Nanobody design against the toxin ParE1/3/4

The target was toxin ParE1/3/4 from Caenispirillum bisanense: MRKLRTTAVADETILDILSYSEETFGSLAADRYQALIVSALDDIATGASTSLVRWLRYGSRRLGLYHIRHSRTASAAGSRVKRPRHLVFFEVTADEIIVLGLVHETMDRPRALRRLLDPAAEPEAG

The starting nanobody, numbered sequentially along its chain, was: QVQLVESGGGLVQAGGSLRLSCAASGFTSPIEIMAWYRQAPGKEREWVAAINDEGDSIRYADSVKGRFTISRDNAKNTVYLQMNSLKPEDTAVYYCNVEPDGDGPRNIVYWGQGTQVTVSA

A model of the two together, with the target as the first chain:
């Protein structure tokens, strides 16, 4: 069973997203967005929504994109994030699932993805 | 005028099956999330199952996994709950709950009036 971890870049991106949400929509909205991100990471870690992952070819690396909107069914009625805008970018290795970052659905994905794959900028866990 | 009509409840012996339906009408936008909740006497309402608009995200409460199946028919705007291997502890009023797609900032949800399911030993 693979363990899930986040990179330092992924952690910073999550904090930036939640800070923006809190400033723009208030603390309740930020709490709901955080809960949605956590649910999405859990769905990736357990494999519960593997059919909803868009797999990318990148040499021998197994990379996936998962839009967090697919985890909205985990939220309680009346407490769901209405229009989530982010995808989780992650890598699957023999032992781990590594969350490389979150990207906004409207961003230039090739540029954003290349920055997250730079091993000099973001050291691999262990 | 928004309307949710639940049906399919009744009395059944333990081990039996029932199929609940909830037909939604009067909505001006598509329904994104459809769900079933239940409330047993003396207990708080609890979530049972949920399904998204495309049917590719489905979740169940642990107490019903493997016995209940949620499905939907988008042409009829209807959600179903197939309940197999029913147990006395499944006795409850079952409510459908829907969340339509909307552009507003609020999560607006609608509840049905409920349908009684009674499972005798």
């Amino acid at each position: 069973m693979r363990k899930l971890r986040t990179t330092a870049v992924a952690d910073e991106t999550i904090l930036d997203i939640l800070s923006y949400s809190e400033e723009t929509f208030g603390s309740l909205a930020a709490d709901r967005y955080q809960a949605l991100i956590v649910s999405a990471l859990d769905d990736i870690a357990t494999g519960a929504s593997t059919s909803l992952v868009r797999w990318l070819r990148y040499g021998s690396r197994r990379l996936g994109l998962y839009h967090i909107r697919h985890s909205r069914t985990a939220s309680a009625a009346g407490s769901r994030v209405k229009r989530p805008r982010h995808l989780v970018f992650f890598e699957v290795t023999a032992d781990e699932i590594i969350v490389l970052g979150l990207v906004h659905e409207t961003m230039d994905r090739p540029r954003a993805l290349r920055r997250l794959l730079d091993p000099a900028a973001e050291p691999e866990a262990g | 005028q928004v309307q949710l009509v639940e049906s399919g409840g009744g009395l059944v012996q333990a081990g039996g099956s029932l199929r609940l339906s909830c037909a939604a009408s009067g909505f001006t936008s598509p329904i994104e999330i459809m769900a079933w909740y239940r409330q047993a006497p003396g207990k708080e309402r609890e979530w049972v199952a949920a399904i998204n608009d495309e049917g590719d995200s489905i979740r169940y409460a642990d107490s019903v996994k493997g016995r209940f199946t949620i499905s939907r028919d988008n042409a009829k705007n209807t959600v179903y709950l197939q309940m197999n291997s029913l147990k006395p502890e499944d006795t409850a009023v079952y409510y459908c709950n829907v969340e339509p797609d909307g552009d507003g900032p609020r999560n607006i949800v609608y509840w049905g009036q409920g349908t009684q399911v009674t499972v005798s030993a």

All structures and binding changes described here were computed, and none was measured in a laboratory.

The first mutant had tyrosine in place of Ala50 and tryptophan in place of Asp103, and it came out far behind the start in the prediction. No reliable pose emerged. Ala50 in CDR2 had grazed the target's Thr73, and Asp103 in CDR3 had formed a salt bridge with the target's Arg83, so crowding or the lost charge could have been responsible.

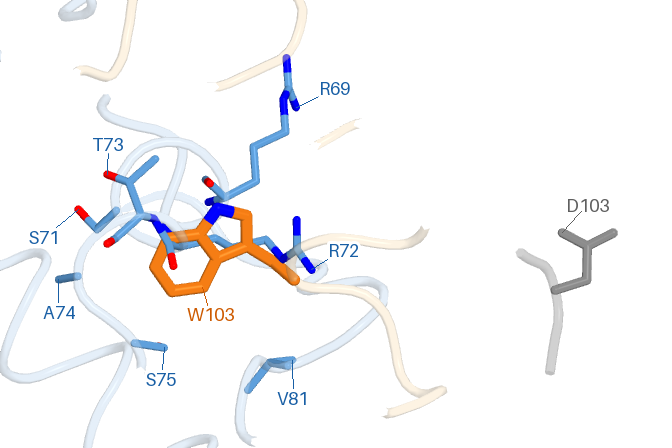
Tryptophan in place of Asp103, overlaid on the earlier pose near target Arg69 and Ser71 to Ser75, with the old side chain gray, the new orange and target residues blue. In every panel, a dashed line is a polar contact in that particular model; the discussion ignores those that don't recur across predictions.

With threonine in place of Ile33 and alanine in place of Gly104, predicted affinity was much lower. Ile33 in CDR1 had rested against the target's Thr73 and Arg80, while Gly104 only brushed its Lys82. The mutant could not be placed confidently, but threonine offers less nonpolar surface and alanine restricts a loop more than glycine.

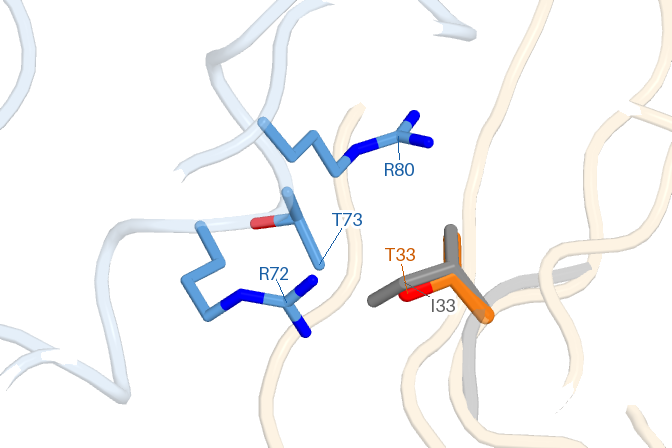
Threonine in place of Ile33, overlaid on the earlier pose beside target Arg72, Thr73 and Arg80.

Asparagine in place of Asp56, asparagine in place of Gly102 and tyrosine in place of Val109 together came out ahead in the prediction. Asn56 still lay against the target's Leu52. In CDR3, Asn102 kept a backbone hydrogen bond to the target's Arg83 and added a hydrogen bond to its Lys82. Tyr109 covered the target's Ala77 and Gly78 as valine had, and also hydrogen-bonded to the Gly78 backbone. The added bonds may have outweighed the loss of packing between framework Tyr37 and target Ala77. This mutant became the best design so far.

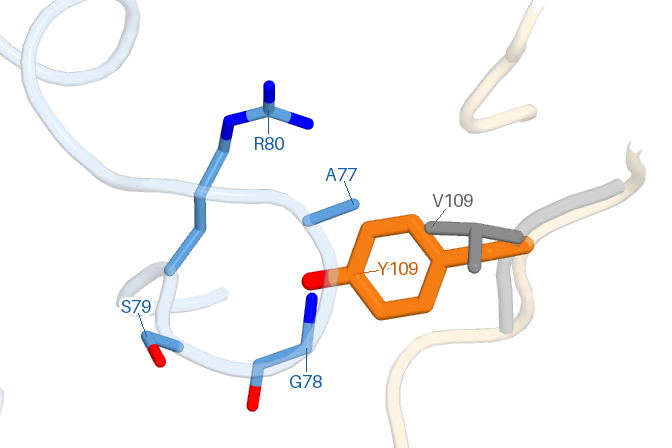
Tyrosine in place of Val109, beside target Ala77 to Arg80.

Leucine in place of Ile33, glycine in place of Ser57 and serine in place of Asn102 were predicted to destabilize the complex severely, leaving no dependable pose. Ser57 in CDR2 had hydrogen-bonded to the target's Thr73 and His70 backbone, and glycine lacks its hydroxyl. Leucine also reshaped the side chain lying on target Arg72, Thr73 and Arg80, and serine shortened the one near target Lys82.

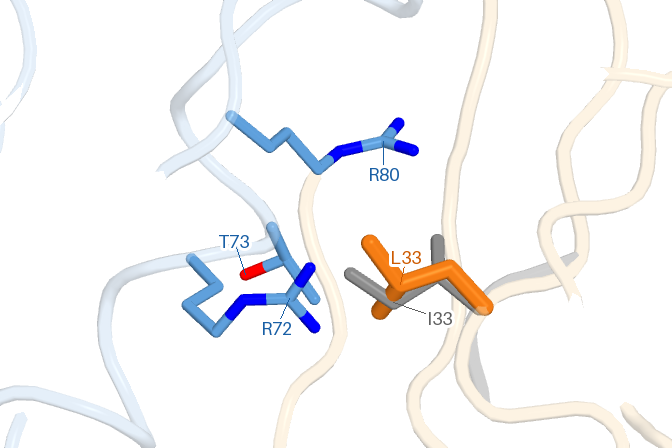
Leucine in place of Ile33, overlaid on the earlier pose beside target Arg72, Thr73 and Arg80.

A mutant with aspartate in place of both Asn56 and Ser57 fell far behind in the prediction. Asp56 scarcely reached the target's Leu52. Asp57 bonded to the target's Thr73 but not its His70 backbone, plausibly because a carboxylate cannot donate a hydrogen bond as serine can. The binder's Ile33 also lost its packing on Thr73, and its Arg59 lost a hydrogen bond there.

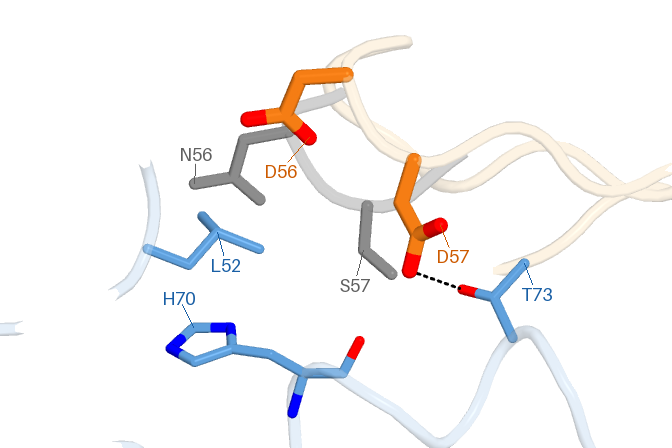
Aspartate in place of Asn56 and Ser57, near target Leu52, His70 and Thr73.

Predicted affinity was higher with aspartate in place of Glu32 and leucine in place of Pro100. The shorter acid in CDR1 kept the salt bridge to the target's Arg72, and position 100 made no lasting target contact either way. The contacts did not explain the gain, though removing proline may have let CDR3 settle differently. Both edits joined the best design so far.

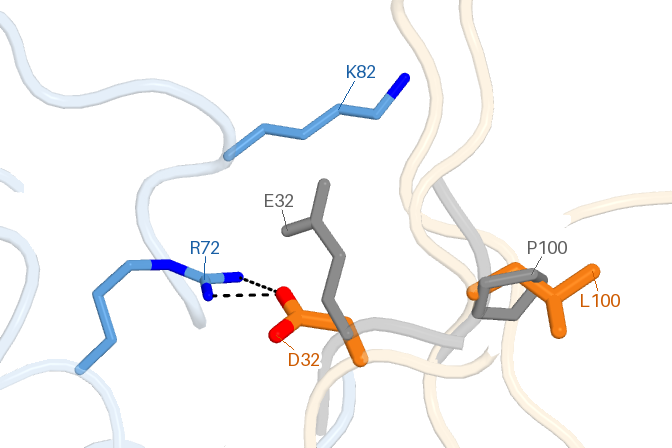
Aspartate in place of Glu32 and leucine in place of Pro100, with target Arg72 and Lys82.

Arginine in place of Asn56, paired with serine in place of Asp101, lowered predicted affinity sharply. Arg56 only skimmed the target's Ser51 and Leu52, where asparagine had packed on Leu52, and Ser101 gave up the salt bridge to the target's Arg83. Both edits also made the binder more positive, which probably suited this arginine-rich surface poorly.

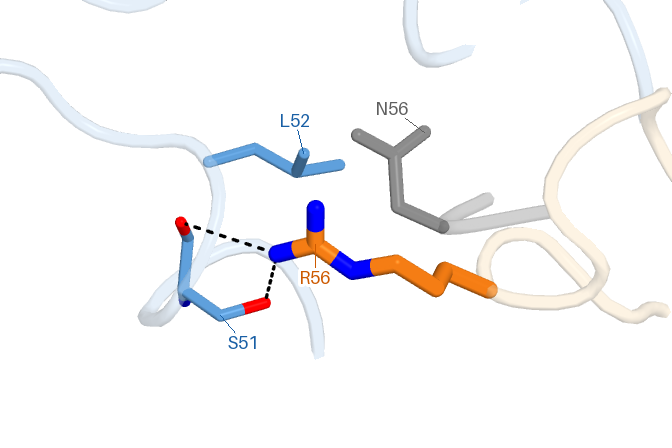
Arginine in place of Asn56, near target Ser51 and Leu52.

The next mutant carried glutamine in place of Ala50, threonine in place of Asp101 and histidine in place of Tyr109. It came out far behind in the prediction, without a trustworthy pose. Glutamine may have been too large against the target's Thr73, threonine could not form a salt bridge with its Arg83, and histidine offered a smaller, more polar ring to its Ala77 and Gly78.

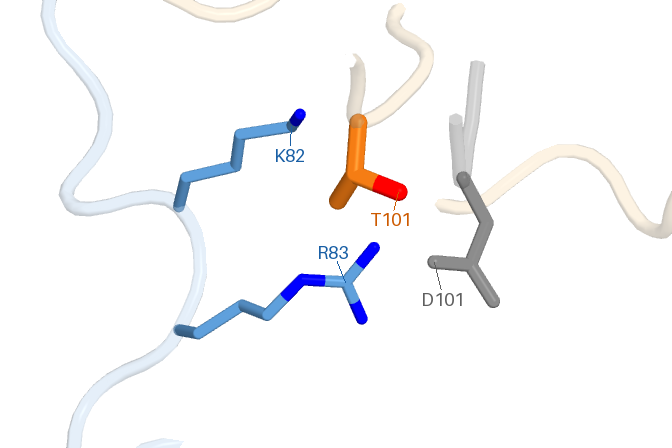
Threonine in place of Asp101, overlaid on the earlier pose near target Lys82 and Arg83.

Serine in place of Pro105 and arginine in place of Tyr109 were predicted to destabilize the complex greatly. No convincing pose was found. Pro105 had hardly touched the target's Lys82 but may have stiffened CDR3, while arginine brought a flexible, charged chain to the uncharged patch at target Ala77 and Gly78.

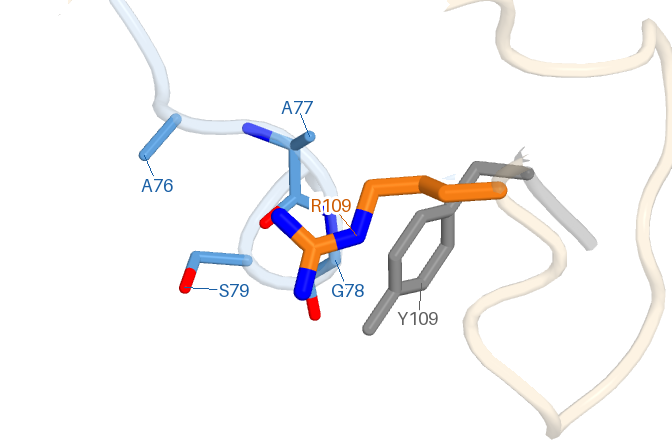
Arginine in place of Tyr109, overlaid on the earlier pose beside target Ala76 to Ser79.

With aspartate in place of Ser57 and glycine in place of Asn102, predicted affinity was far lower. Asp57 packed on the target's Leu52 and Thr73 and bonded to Thr73, but again missed the His70 backbone. Gly102 kept a backbone bond to the target's Lys82 and lost the one to Arg83. Although binder Tyr37 regained its packing, binder Asn56, Arg59 and Asn107 each lost an interaction, and binder Arg106 approached the like-charged target Arg32.

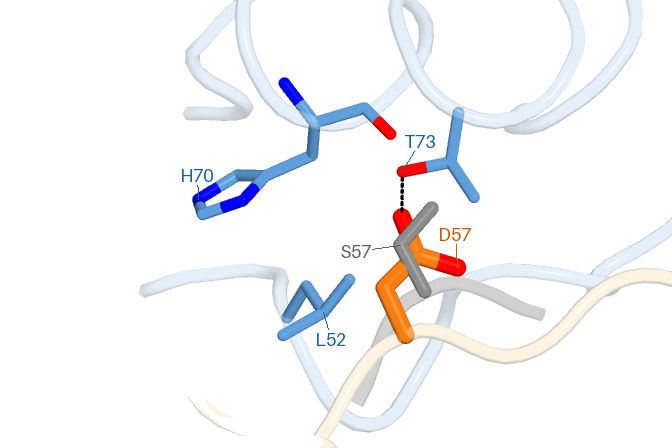
Aspartate in place of Ser57, among target Leu52, His70 and Thr73.

Glycine in place of Asn97 and valine in place of Arg106 put the design far behind in the prediction. Position 97 lost a marginal contact with the target's Ala77, and position 106 its backbone hydrogen bond to the target's Lys82. The binder's Ser57, Asn107 and Tyr109 also lost interactions with target Thr73, Arg80 and Gly78, respectively, suggesting a disturbance that spread beyond the edited sites.

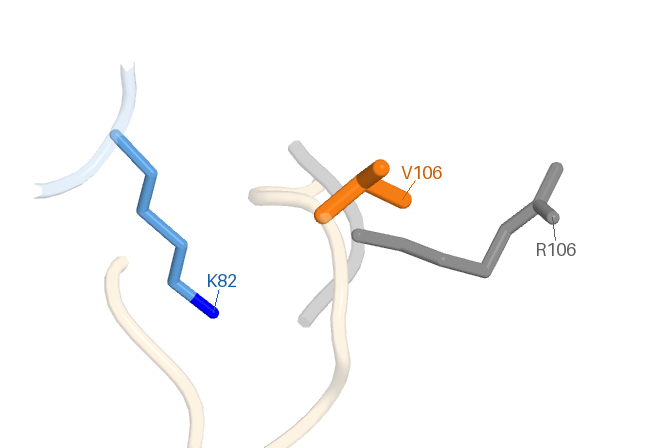
Valine in place of Arg106, near target Lys82.

Glutamine in place of Ile33, Arg59 and Asn107 gave a much lower predicted affinity and no credible pose. Arg59 in CDR2 had formed a salt bridge with the target's Asp43, bonded to its Thr73 and packed on Thr73 and Ala74, a combination neutral glutamine cannot supply. The other edits made position 33 polar and lengthened a residue that had bonded to the backbone of target Arg80.

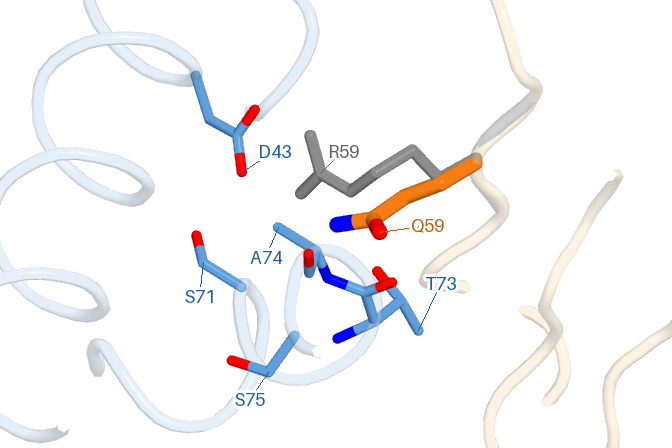
Glutamine in place of Arg59, overlaid on the earlier pose near target Asp43, Thr73 and Ala74.

Isoleucine in place of Arg59, lysine in place of Asn102 and glutamine in place of Pro105 were predicted to destabilize the complex markedly. The nanobody adopted a different pose, with Ile59 on the target's Tyr58 and neither Lys102 nor Gln105 in steady contact. Losing the salt bridge to target Asp43, or bringing a lysine toward target Lys82 and Arg83, may have disfavored the original arrangement.

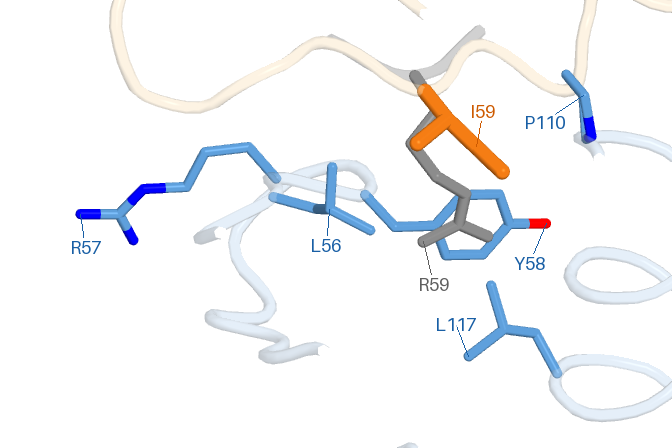
Isoleucine in place of Arg59, with the old binder overlaid on the new pose near target Leu56, Arg57 and Tyr58.

For lysine in place of Ile51 and valine in place of Asn107, predicted affinity dropped steeply and the pose was uncertain. Ile51 had only grazed the target's Thr73, but this position usually points into the nanobody core, where a charge is costly. Valine also removed the amide from a residue that had bonded to the backbone of target Arg80.

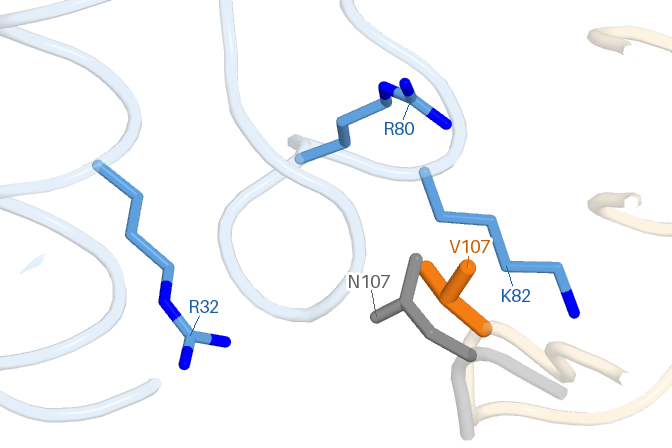
Valine in place of Asn107, near target Arg32, Arg80 and Lys82.

A mutant combining valine in place of Ile33, aspartate in place of Ser57 and glutamate in place of Tyr109 came out far behind in the prediction. It yielded no reliable pose to inspect. The edits trimmed the side chain on target Thr73, removed the hydroxyl near target His70 and put a charge where a ring had covered target Ala77 and Gly78.

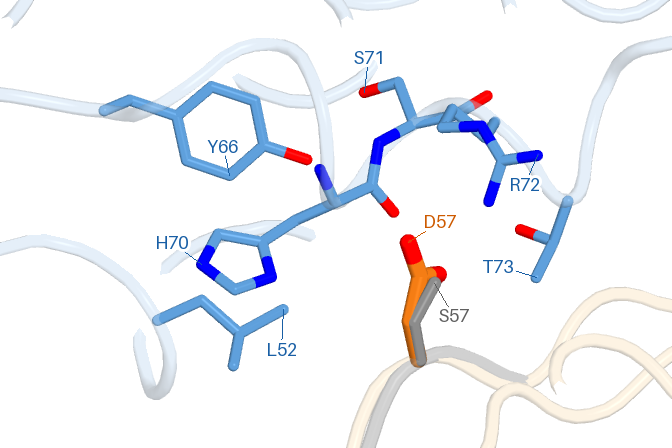
Aspartate in place of Ser57, overlaid on the earlier pose near target Leu52, His70 and Thr73.

Valine in place of Ile33, glutamate in place of Asp101 and proline in place of Asp103 lowered predicted affinity, though less drastically. The shorter Val33 still packed on the target's Arg80 but no longer on Arg72 or Thr73. Glu101 lost the salt bridge to the target's Arg83 despite keeping its charge, suggesting that geometry mattered too. Position 103 remained peripheral.

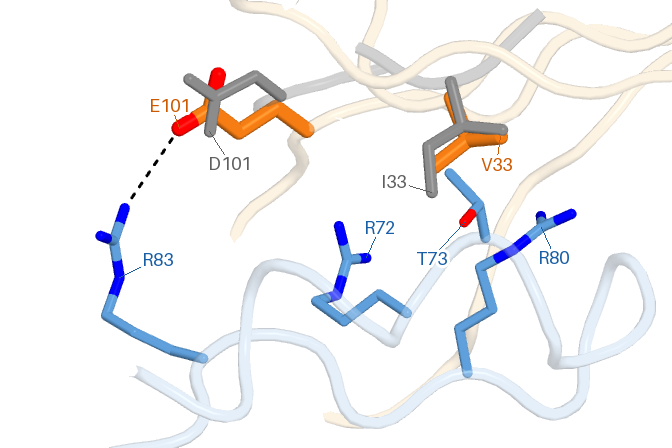
Valine in place of Ile33 and glutamate in place of Asp101, with target Arg72, Thr73, Arg80 and Arg83.

Phenylalanine in place of Ser29 and lysine in place of Glu54 were predicted to stabilize the complex. Neither position, in CDR1 and CDR2 respectively, touched the target consistently before or after, so the contacts offered no explanation. This mutant became the best design so far.

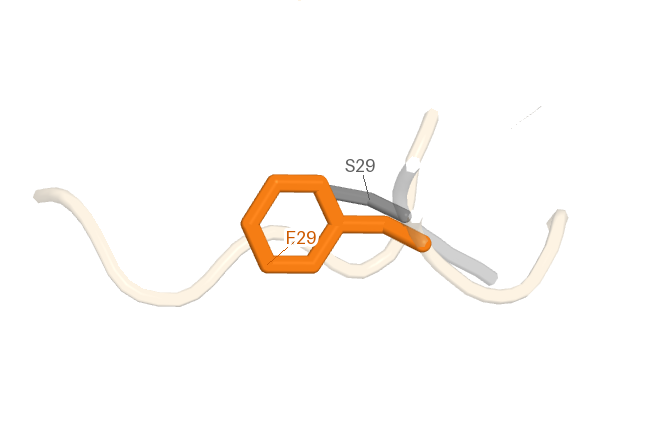
Phenylalanine in place of Ser29, with no target residue close enough to draw.

With valine in place of Ala35, tyrosine in place of Asn52 and threonine in place of Asn102, the design came out far behind in the prediction and could not be posed with confidence. Ala35 and Asn52 had lightly touched the target's Arg80 and Thr73, respectively, so larger residues may have crowded them. Threonine also removed the amide of a residue that had hydrogen-bonded to the target's Lys82.

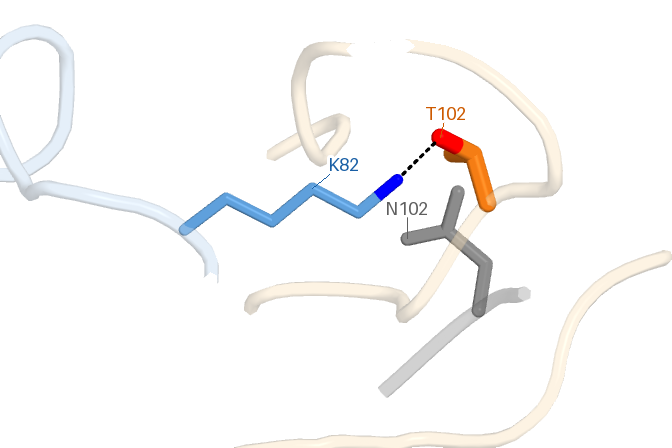
Threonine in place of Asn102, near target Lys82.

The best design overall carried Phe29, Asp32, Lys54, Asn56, Leu100, Asn102 and Tyr109. It came out far ahead of the start in the prediction, with a moderately confident interface. Its sequence was: QVQLVESGGGLVQAGGSLRLSCAASGFTFPIDIMAWYRQAPGKEREWVAAINDKGNSIRYADSVKGRFTISRDNAKNTVYLQMNSLKPEDTAVYYCNVELDNDGPRNIYYWGQGTQVTVSA

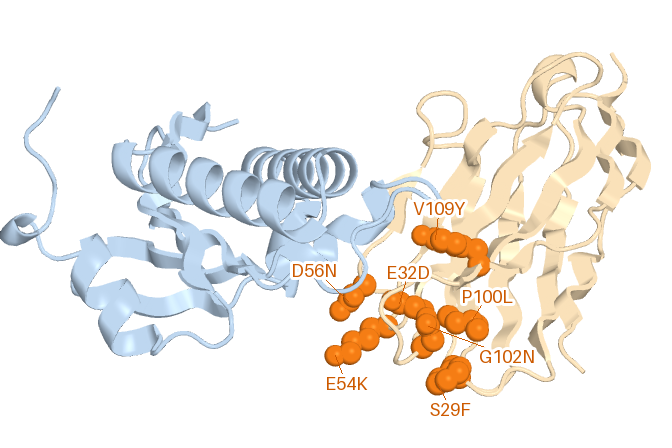
The whole final complex, with the target pale blue, the binder pale orange and the side chains that differ from the start as orange spheres.

No edit was tested alone, so the preferences at individual positions remain inferences. Around the target's Arg72, Thr73 and Arg80, the predictions favored acids at binder positions 32 and 99 for salt bridges, with isoleucine at 33 and a small alanine at 50 for packing. In CDR2 they favored Asn56 against target Leu52, the hydroxyl of Ser57 near target His70 and Thr73, and Arg59 reaching target Asp43.

Along the target's loop from Ala77 to Lys82, the predictions favored tyrosines at binder positions 37 and 109, which combined packing with bonds to the target backbone. Target Lys82 was held by the binder's Asn102, the backbone of Gly104 and Arg106, and packing from Asn107. Asp101 also appeared worth keeping, although its salt bridge to target Arg83 was absent from the final model.

The predictions argued against mutants that replaced Ile33, even conservatively, removed the charge of Arg59, put an acid at 57 or a charge at 109, or added bulk at 35, 50 or 52. They favored keeping those contacts intact, and the gains came with additional CDR3 hydrogen bonds or with edits at or beyond the edge of the interface.